# Recognition of a nucleotidase surface by a helical minibinder

A surface that mixes aromatic rings, hydroxyl groups and charges of both signs sets a binder a difficult problem: it must cover the nonpolar patches while offering partners to the polar groups it takes out of water. The site considered here belongs to the cytosolic deoxypyrimidine 5' nucleotidase type C (NT5C) from Thermotogota, and the binder has 65 residues. Nothing here has been measured; structures and outcomes alike are a model's predictions.

Target sequence: MKVMIDVDDVLTNFNRAFLEIANRLFSTPIDVEITVWEFHKCVPGLDLEKEMKVWEEIENTEDFYEKLPLYASQEDIQILKDVVNKKLAEVYLITARFPVKGKSVEEQTKNWVKKHIGLDLPVIVTSSKGKKCQKLGISIALDDAPHHIKDLIDHGIPTVVMDWPYNRYLNGLPRVRSLKEFLEKYLFSG

Starting binder: SRLTRKERRRLAYAAFREMVKHTDYYDDDDDDEDEDLEALMRKVEKAMRHLSRGQWARILAILQL

Co-folded model of the target and the binder:
Amino acid sequence: MKVMIDVDDVLTNFNRAFLEIANRLFSTPIDVEITVWEFHKCVPGLDLEKEMKVWEEIENTEDFYEKLPLYASQEDIQILKDVVNKKLAEVYLITARFPVKGKSVEEQTKNWVKKHIGLDLPVIVTSSKGKKCQKLGISIALDDAPHHIKDLIDHGIPTVVMDWPYNRYLNGLPRVRSLKEFLEKYLFSG
Amino acid sequence: SRLTRKERRRLAYAAFREMVKHTDYYDDDDDDEDEDLEALMRKVEKAMRHLSRGQWARILAILQL
């Protein structure tokens, strides 16, 4: 079976990295519950103009994606490695990451995954996850981003929500709190 | 904001045109300059599902939201 796994805020902690940059530039808090998709609507002291400056800083940080902190636990990583190495599923990493300074998004993502997870997985960079997953024959997807989840569902892709406060308004969809929970529930079913 | 309906429509159209540049979800055949504000905003909102999180913020800035 073919499985889509999102990268940011599933494997990497992009949310943490964003908050740390905002703190460095504007002294906004890091220990913030991200309750909505738009950072400026939930981070005290961060308006839209400041948020855009954080994005500009990210764009101008050489190889930013390669430097992201890990979100997945060591247990998550071990189970993912078992799934791939035992050929229980074909795992595709599909991301809508925009370009930043330095290496391509694909290369930075592959390098990060090799360094932190120890795997060499296919990485597909696309803004149109639903269409790409249809073409690939993806059986099930894991994503945190509400709009990407809607896109996947609109294209007939069974989709599981990676739990974050900003996606808790989504009802009627399966939800997991970890990569481990996703892998065990949907790839080891029996 | 204290923008008029006409001013809001102009911003919505500008946002739509920006999205055409960055995604292939809409093209010039989807351009209808006579569409009202609600129709334009619906197109903008639908296309935003294809944007990165940073591009999302850019569109909000165009819309002054």
């Amino acid at each position: 079976m073919k499985v889509m796994i999102d990268v940011d805020d599933v494997l990497t902690n992009f949310n943490r990295a964003f908050l740390e940059i905002a703190n460095r530039l504007f002294s906004t808090p890091i220990d913030v519950e991200i309750t909505v998709w738009e950072f400026h609507k939930c981070v005290p002291g961060l308006d839209l103009e400041k948020e855009m400056k954080v994005w500009e800083e990210i764009e101008n940080t050489e190889d930013f994606y390669e430097k992201l902190p890990l979100y997945a636990s060591q247990e998550d990583i071990q189970i993912l490695k078992d799934v791939v190495n035992k050929k229980l599923a074909e795992v595709y990493l599909i991301t809508a990451r925009f370009p930043v300074k330095g290496k391509s998004v694909e290369e930075q993502t592959k390098n990060w995954v090799k360094k932190h997870i120890g795997l060499d997985l296919p990485v597909i960079v696309t803004s149109s996850k639903g269409k790409k997953c249809q073409k690939l024959g993806i059986s099930i997807a894991l994503d945190d981003a509400p709009h990407h989840i809607k896109d996947l569902i609109d294209h007939g892709i069974p989709t599981v929500v990676m739990d974050w406060p900003y996606n808790r308004y989504l009802n009627g969809l399966p939800r997991v709190r970890s990569l481990k929970e996703f892998l065990e529930k949907y790839l080891f079913s029996g | 904001s204290r923008l008029t309906r006409k001013e809001r429509r102009r911003l919505a159209y500008a946002a739509f045109r920006e999205m055409v540049k960055h995604t292939d979800y809409y093209d010039d055949d989807d351009d209808d300059e006579d569409e009202d504000l609600e129709a334009l905003m619906r197109k903008v909102e639908k296309a935003m599902r294809h944007l990165s999180r940073g591009q999302w913020a850019r569109i909000l800035a165009i819309l002054q939201l």

At the outset, binder R49 and H50, at the end of helix 2, meet target D154 and S127 respectively, while binder R53 and W56 on helix 3 lie against target W37. Each mutant is made from, and compared with, the baseline, meaning the best design so far.

## 1. R49E, H50W, R53K and L60V

Following R49E, H50W, R53K and L60V, the target is predicted to be bound worse than by the baseline. The replacements remove side chains that form a salt bridge to target D154 (R49), a hydrogen bond to the target S127 backbone (H50) and contacts with target aromatic rings (R53); binder L60 only grazes the surface. The mutant cannot be placed reliably, and no single replacement can be blamed. None is kept.

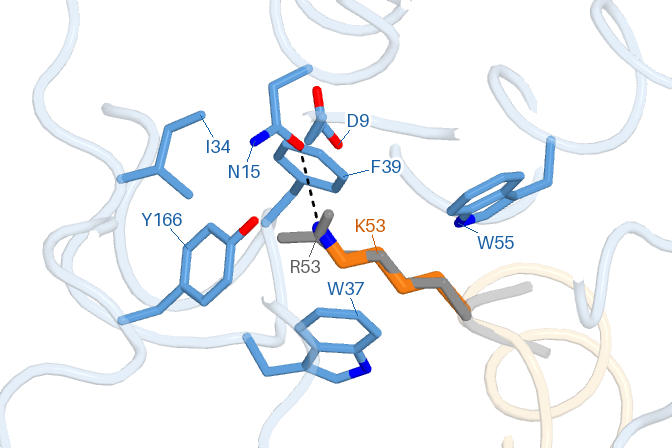
R53K near target N15, W37, F39 and W55, with the old side chain gray, the new one orange and target residues blue. Only one of the repeated predictions is pictured each time, with dashes for its possible hydrogen bonds; some don't hold up in repeat predictions, and the text doesn't count them.

## 2. R53V

R53V: a worse binder, by prediction. The arginine donates hydrogen bonds to target N15 and the W37 backbone while resting against target W37, F39 and W55. The mutant's pose is uncertain, but valine presumably lacks both the reach and the donors for this role. R53 stays.

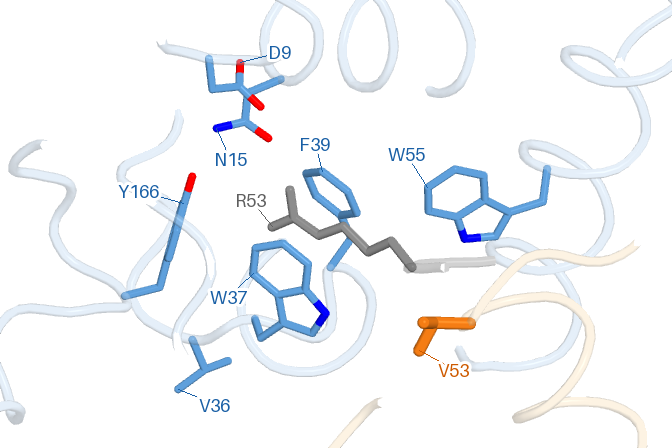
R53V with target N15, W37, F39 and W55.

## 3. H50N

Against the target, the H50N mutant is predicted to perform worse than the baseline. Histidine lies against target S127 and hydrogen-bonds to its backbone. Asparagine can also form hydrogen bonds, but may not match the ring's geometry; without a dependable pose, this remains conjecture. H50 stays.

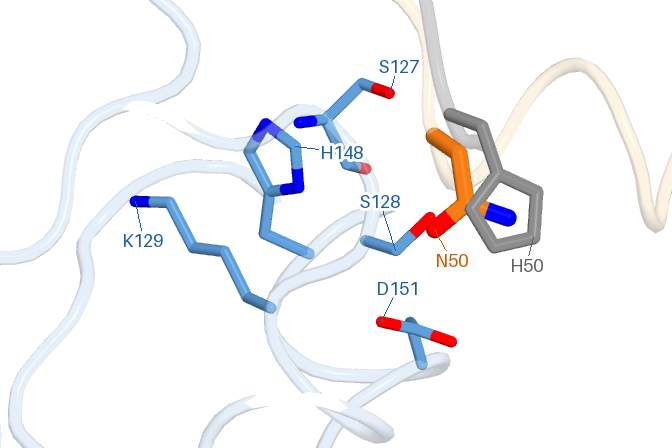
H50N with target S127, S128, H148 and D151.

## 4. R53Y

With R53Y, the binder's computed affinity for the target falls. An aromatic ring might seem a natural partner for target W37, F39 and W55, yet no convincing complex emerges. Taken with valine, this suggests that the site needs arginine's combination of length, hydrogen-bond donors and a flat cation that can lie against rings. The baseline stands.

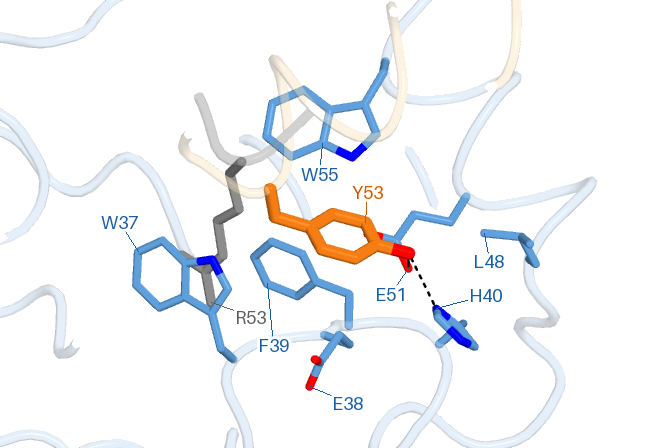
R53Y with target W37, E38, F39 and W55.

## 5. Y26E

If Y26E is introduced, the predicted verdict for binding is improvement. The tyrosine, in a binder loop, has no lasting contact with the target, whereas glutamate forms a salt bridge with target K131. This added charge pair probably accounts for the gain, and Y26E enters the baseline.

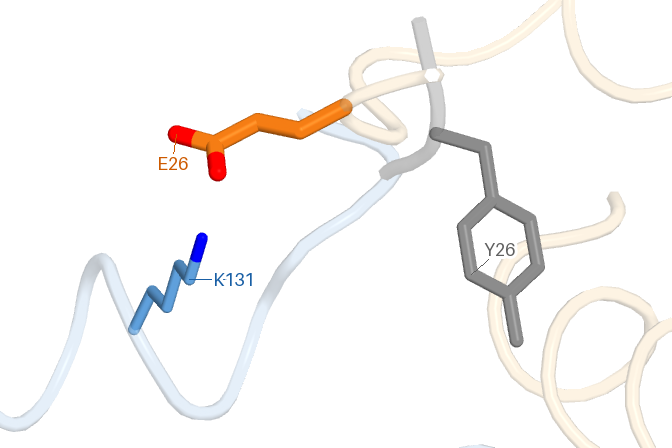
Y26E and target K131, with the old binder laid onto the new pose.

## 6. M48Q

As for M48Q, modelled binding is essentially unaffected. Methionine on helix 2 only brushes target H147; glutamine rests against it and adds a hydrogen bond. However, hydrogen bonds vanish between binder H50 and target S128, and from the backbone of binder R49 and L51 to target H148 and H147. Gain and loss appear to cancel, and the baseline is unchanged.

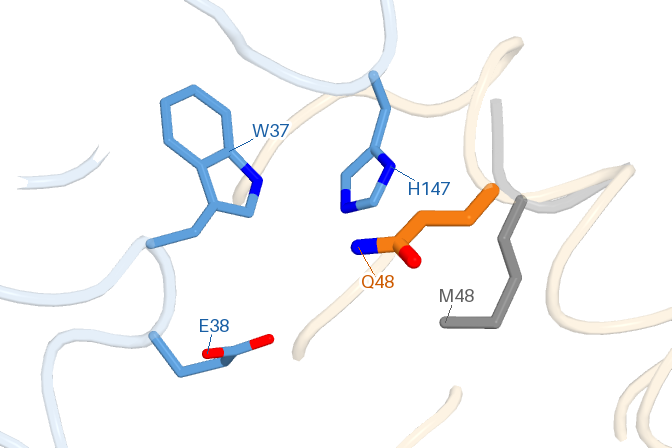
M48Q with target W37, E38 and H147.

## 7. R49N, S52L, W56K and L60H

Following R49N, S52L, W56K and L60H, the target is expected to be bound far worse than by the baseline. Beforehand, binder R49 pairs with target D154, S52 touches target F98, W56 covers target W37, E38 and H147, and L60 meets target E38. No trustworthy pose remains. Disturbing so much of the interface at once plausibly explains the loss, though individual effects cannot be separated. All four are discarded.

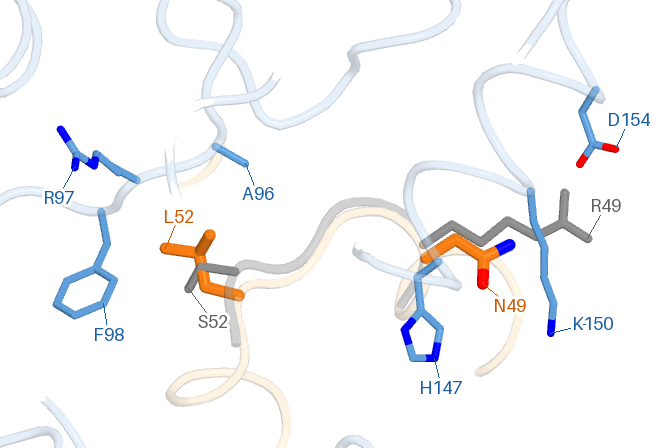
R49N and S52L with target F98, H147, K150 and D154.

## 8. T23Y, R58Y, A61V and L65M

T23Y, R58Y, A61V and L65M: a worse binder in the model. In the loop, Y23 keeps threonine's contact with target S127, adds T126 and hydrogen-bonds to the target R97 backbone. On helix 3, Y58 meets target M52 as arginine does, and V61 extends alanine's contact from target L48 to M52. Binder residue 65 stays marginal.

Elsewhere, binder D24 gains a salt bridge to target K132, but binder H50 and L51 lose hydrogen bonds to target S128 and H147. These losses may outweigh the new contacts. The set is not kept.

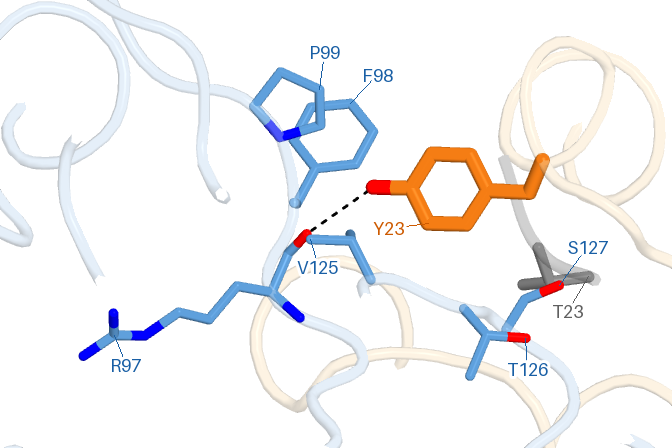
T23Y with target R97, T126 and S127, the old binder laid onto the new pose.

## 9. R49E

Against the target, the R49E mutant performs worse than the baseline in the prediction. Glutamate trades arginine's salt bridge to target D154 for one to target K150 and loses contact with target H147. It also brings negative charge close to target D151 and D154, and that repulsion probably costs more than the new pair returns. R49 stays.

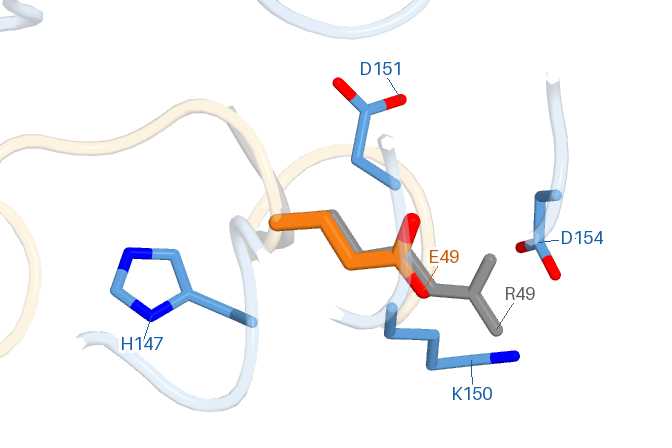
R49E with target H147, K150, D151 and D154.

## 10. H50Y

When the binder is modified through H50Y, its predicted affinity falls. Tyrosine still lies against target S127 and S128, but forms neither of histidine's hydrogen bonds to them. As with asparagine, the likely lesson is that a polar group must be precisely placed to be useful. H50 stays.

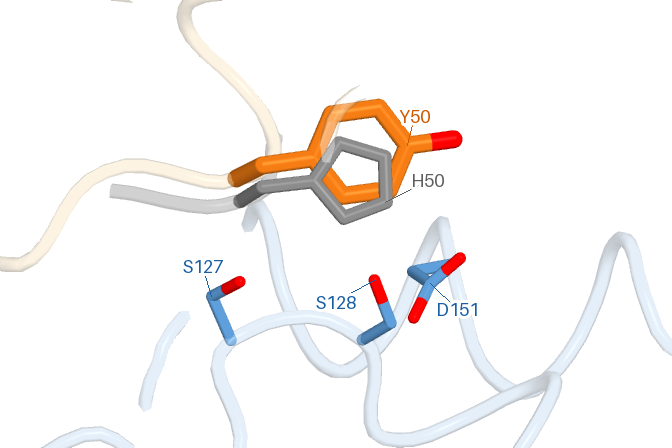
H50Y with target S127, S128 and D151.

## 11. R2K

If R2K is introduced, the computed verdict for binding is no appreciable change. Neither cation, near the binder's N terminus, holds a contact with the target. A backbone hydrogen bond appears between binder L51 and target H148 without evident benefit, and the baseline stands.

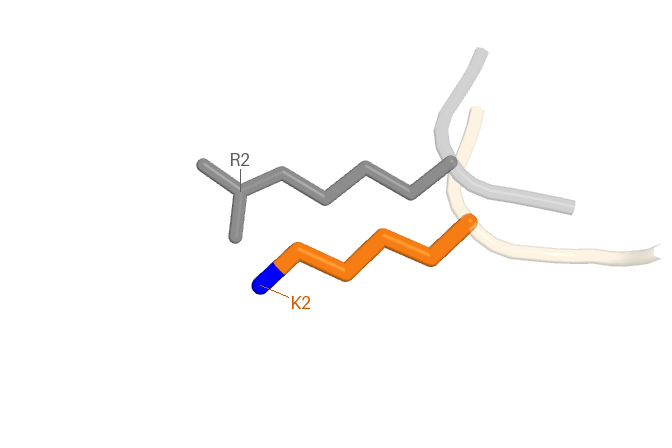
R2K, with no target residue close enough to be drawn.

## 12. E38A

On the matter of E38A, predicted binding is about the same. The binder's E38, on helix 2, makes no persistent contact with the target, and neither does alanine, so the charge seems dispensable for recognition. The replacement is not carried forward.

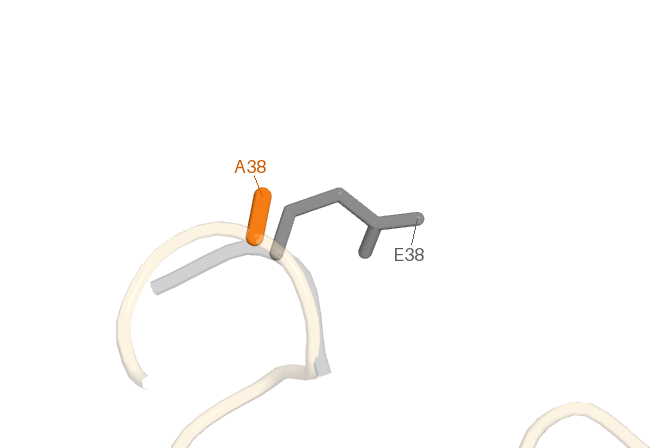
Binder replacement E38A, with no target residue near enough to show.

## 13. R9Y, H22D, I59V and L65Q

Following R9Y, H22D, I59V and L65Q, the target is predicted to be bound far better than by the baseline. Binder positions 9 (helix 1), 22 (loop) and 59 (helix 3) have no stable target contact before or after, and Q65 gives up leucine's faint touch on target L48.

The visible gains lie elsewhere. Binder D24 settles against target T126 and forms a salt bridge with target K132, while the backbone hydrogen bond to target H148 passes from binder R49 to L51. An indirect effect on the binder's shape is possible, but the contacts do not fully explain so large a gain: the same salt bridge appears in mutant 8. All four replacements enter the baseline, with none singled out for credit.

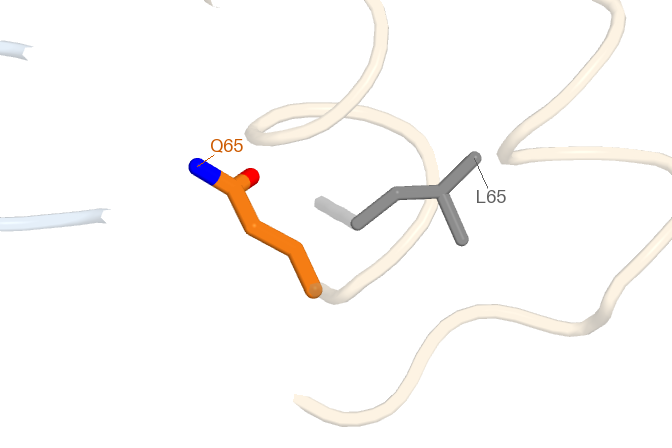
L65Q, with the old binder laid onto the new pose and no target residue close enough to be drawn.

## 14. M48Q

M48Q on the present baseline: a better binder, by prediction. Methionine has no steady partner here, and glutamine again touches and hydrogen-bonds to target H147. Binder H50 loses packing against target S128, and binder W56 against target W37 and H147. Unlike in mutant 6, however, no hydrogen bond is sacrificed, which may be why the same replacement now helps. M48Q is kept.

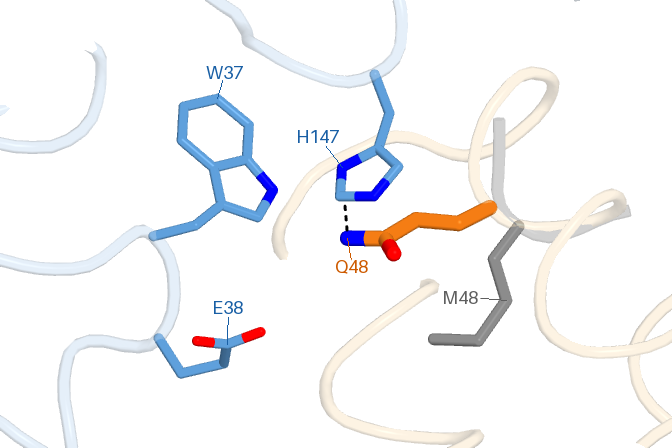
M48Q with target W37, E38 and H147.

## 15. T23E, W56Y, L60V and Q64S

Against the target, the mutant bearing T23E, W56Y, L60V and Q64S is predicted to perform far worse than the baseline. E23 loses threonine's hydrogen bond to target S127. Y56 lies against target W37 and E38 but lacks tryptophan's hydrogen bond to the latter. The smaller V60 meets target L48 instead of E38, and S64 scarcely reaches target L48, on which glutamine rests.

Binder D22 and H50 gain contacts around target S127, but binder D24 loses its hydrogen bond to that residue's backbone, and binder Q48 releases target H147. The net loss of hydrogen bonds is a plausible cause, though it cannot be assigned to one replacement. None is kept.

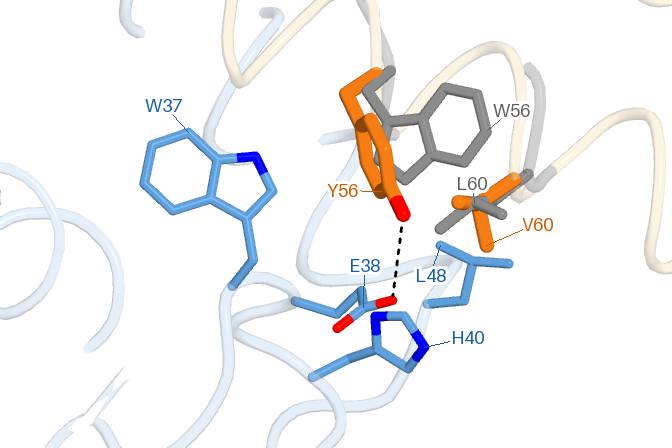
W56Y and L60V with target W37, E38, H40 and L48.

## What the site asks of a binder

The best design is mutant 14, which carries R9Y, H22D, Y26E, M48Q, I59V and L65Q. It is predicted to bind far better than the starting binder, and its interface is modelled with confidence.

Final binder: SRLTRKERYRLAYAAFREMVKDTDYEDDDDDDEDEDLEALMRKVEKAQRHLSRGQWARVLAILQQ

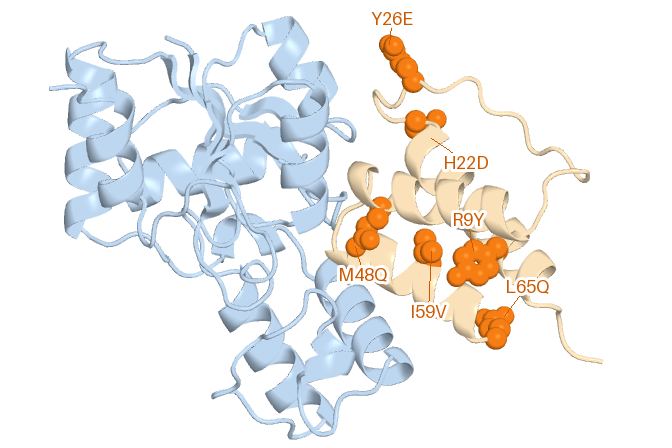
The final complex, with the target pale blue, the binder pale orange and side chains that differ from the start as orange spheres.

The predictions favor a core of binder R53, among target N15, W37, F39 and W55; binder R49, facing acidic target D151 and D154; and binder H50, hydrogen-bonded to target S127 and S128. Glutamine at binder position 48 adds a bond to target H147, apparently useful when neighboring hydrogen bonds survive.

They also favor acidic loop residues near the target's lysines. Binder D24 pairs with target K132, and E26 helps when introduced, although its bridge to target K131 is not among the final contacts. Binder T23 and W56, hydrogen-bonded to target S127 and E38, seem worth keeping, as does the packing of binder S52, L60, A61 and Q64, but that evidence comes only from combined replacements.

The predictions disfavor valine or tyrosine at binder position 53, negative charge at 49, and asparagine or tyrosine at 50. More generally, extra packing seems a poor exchange here for a well-placed hydrogen bond.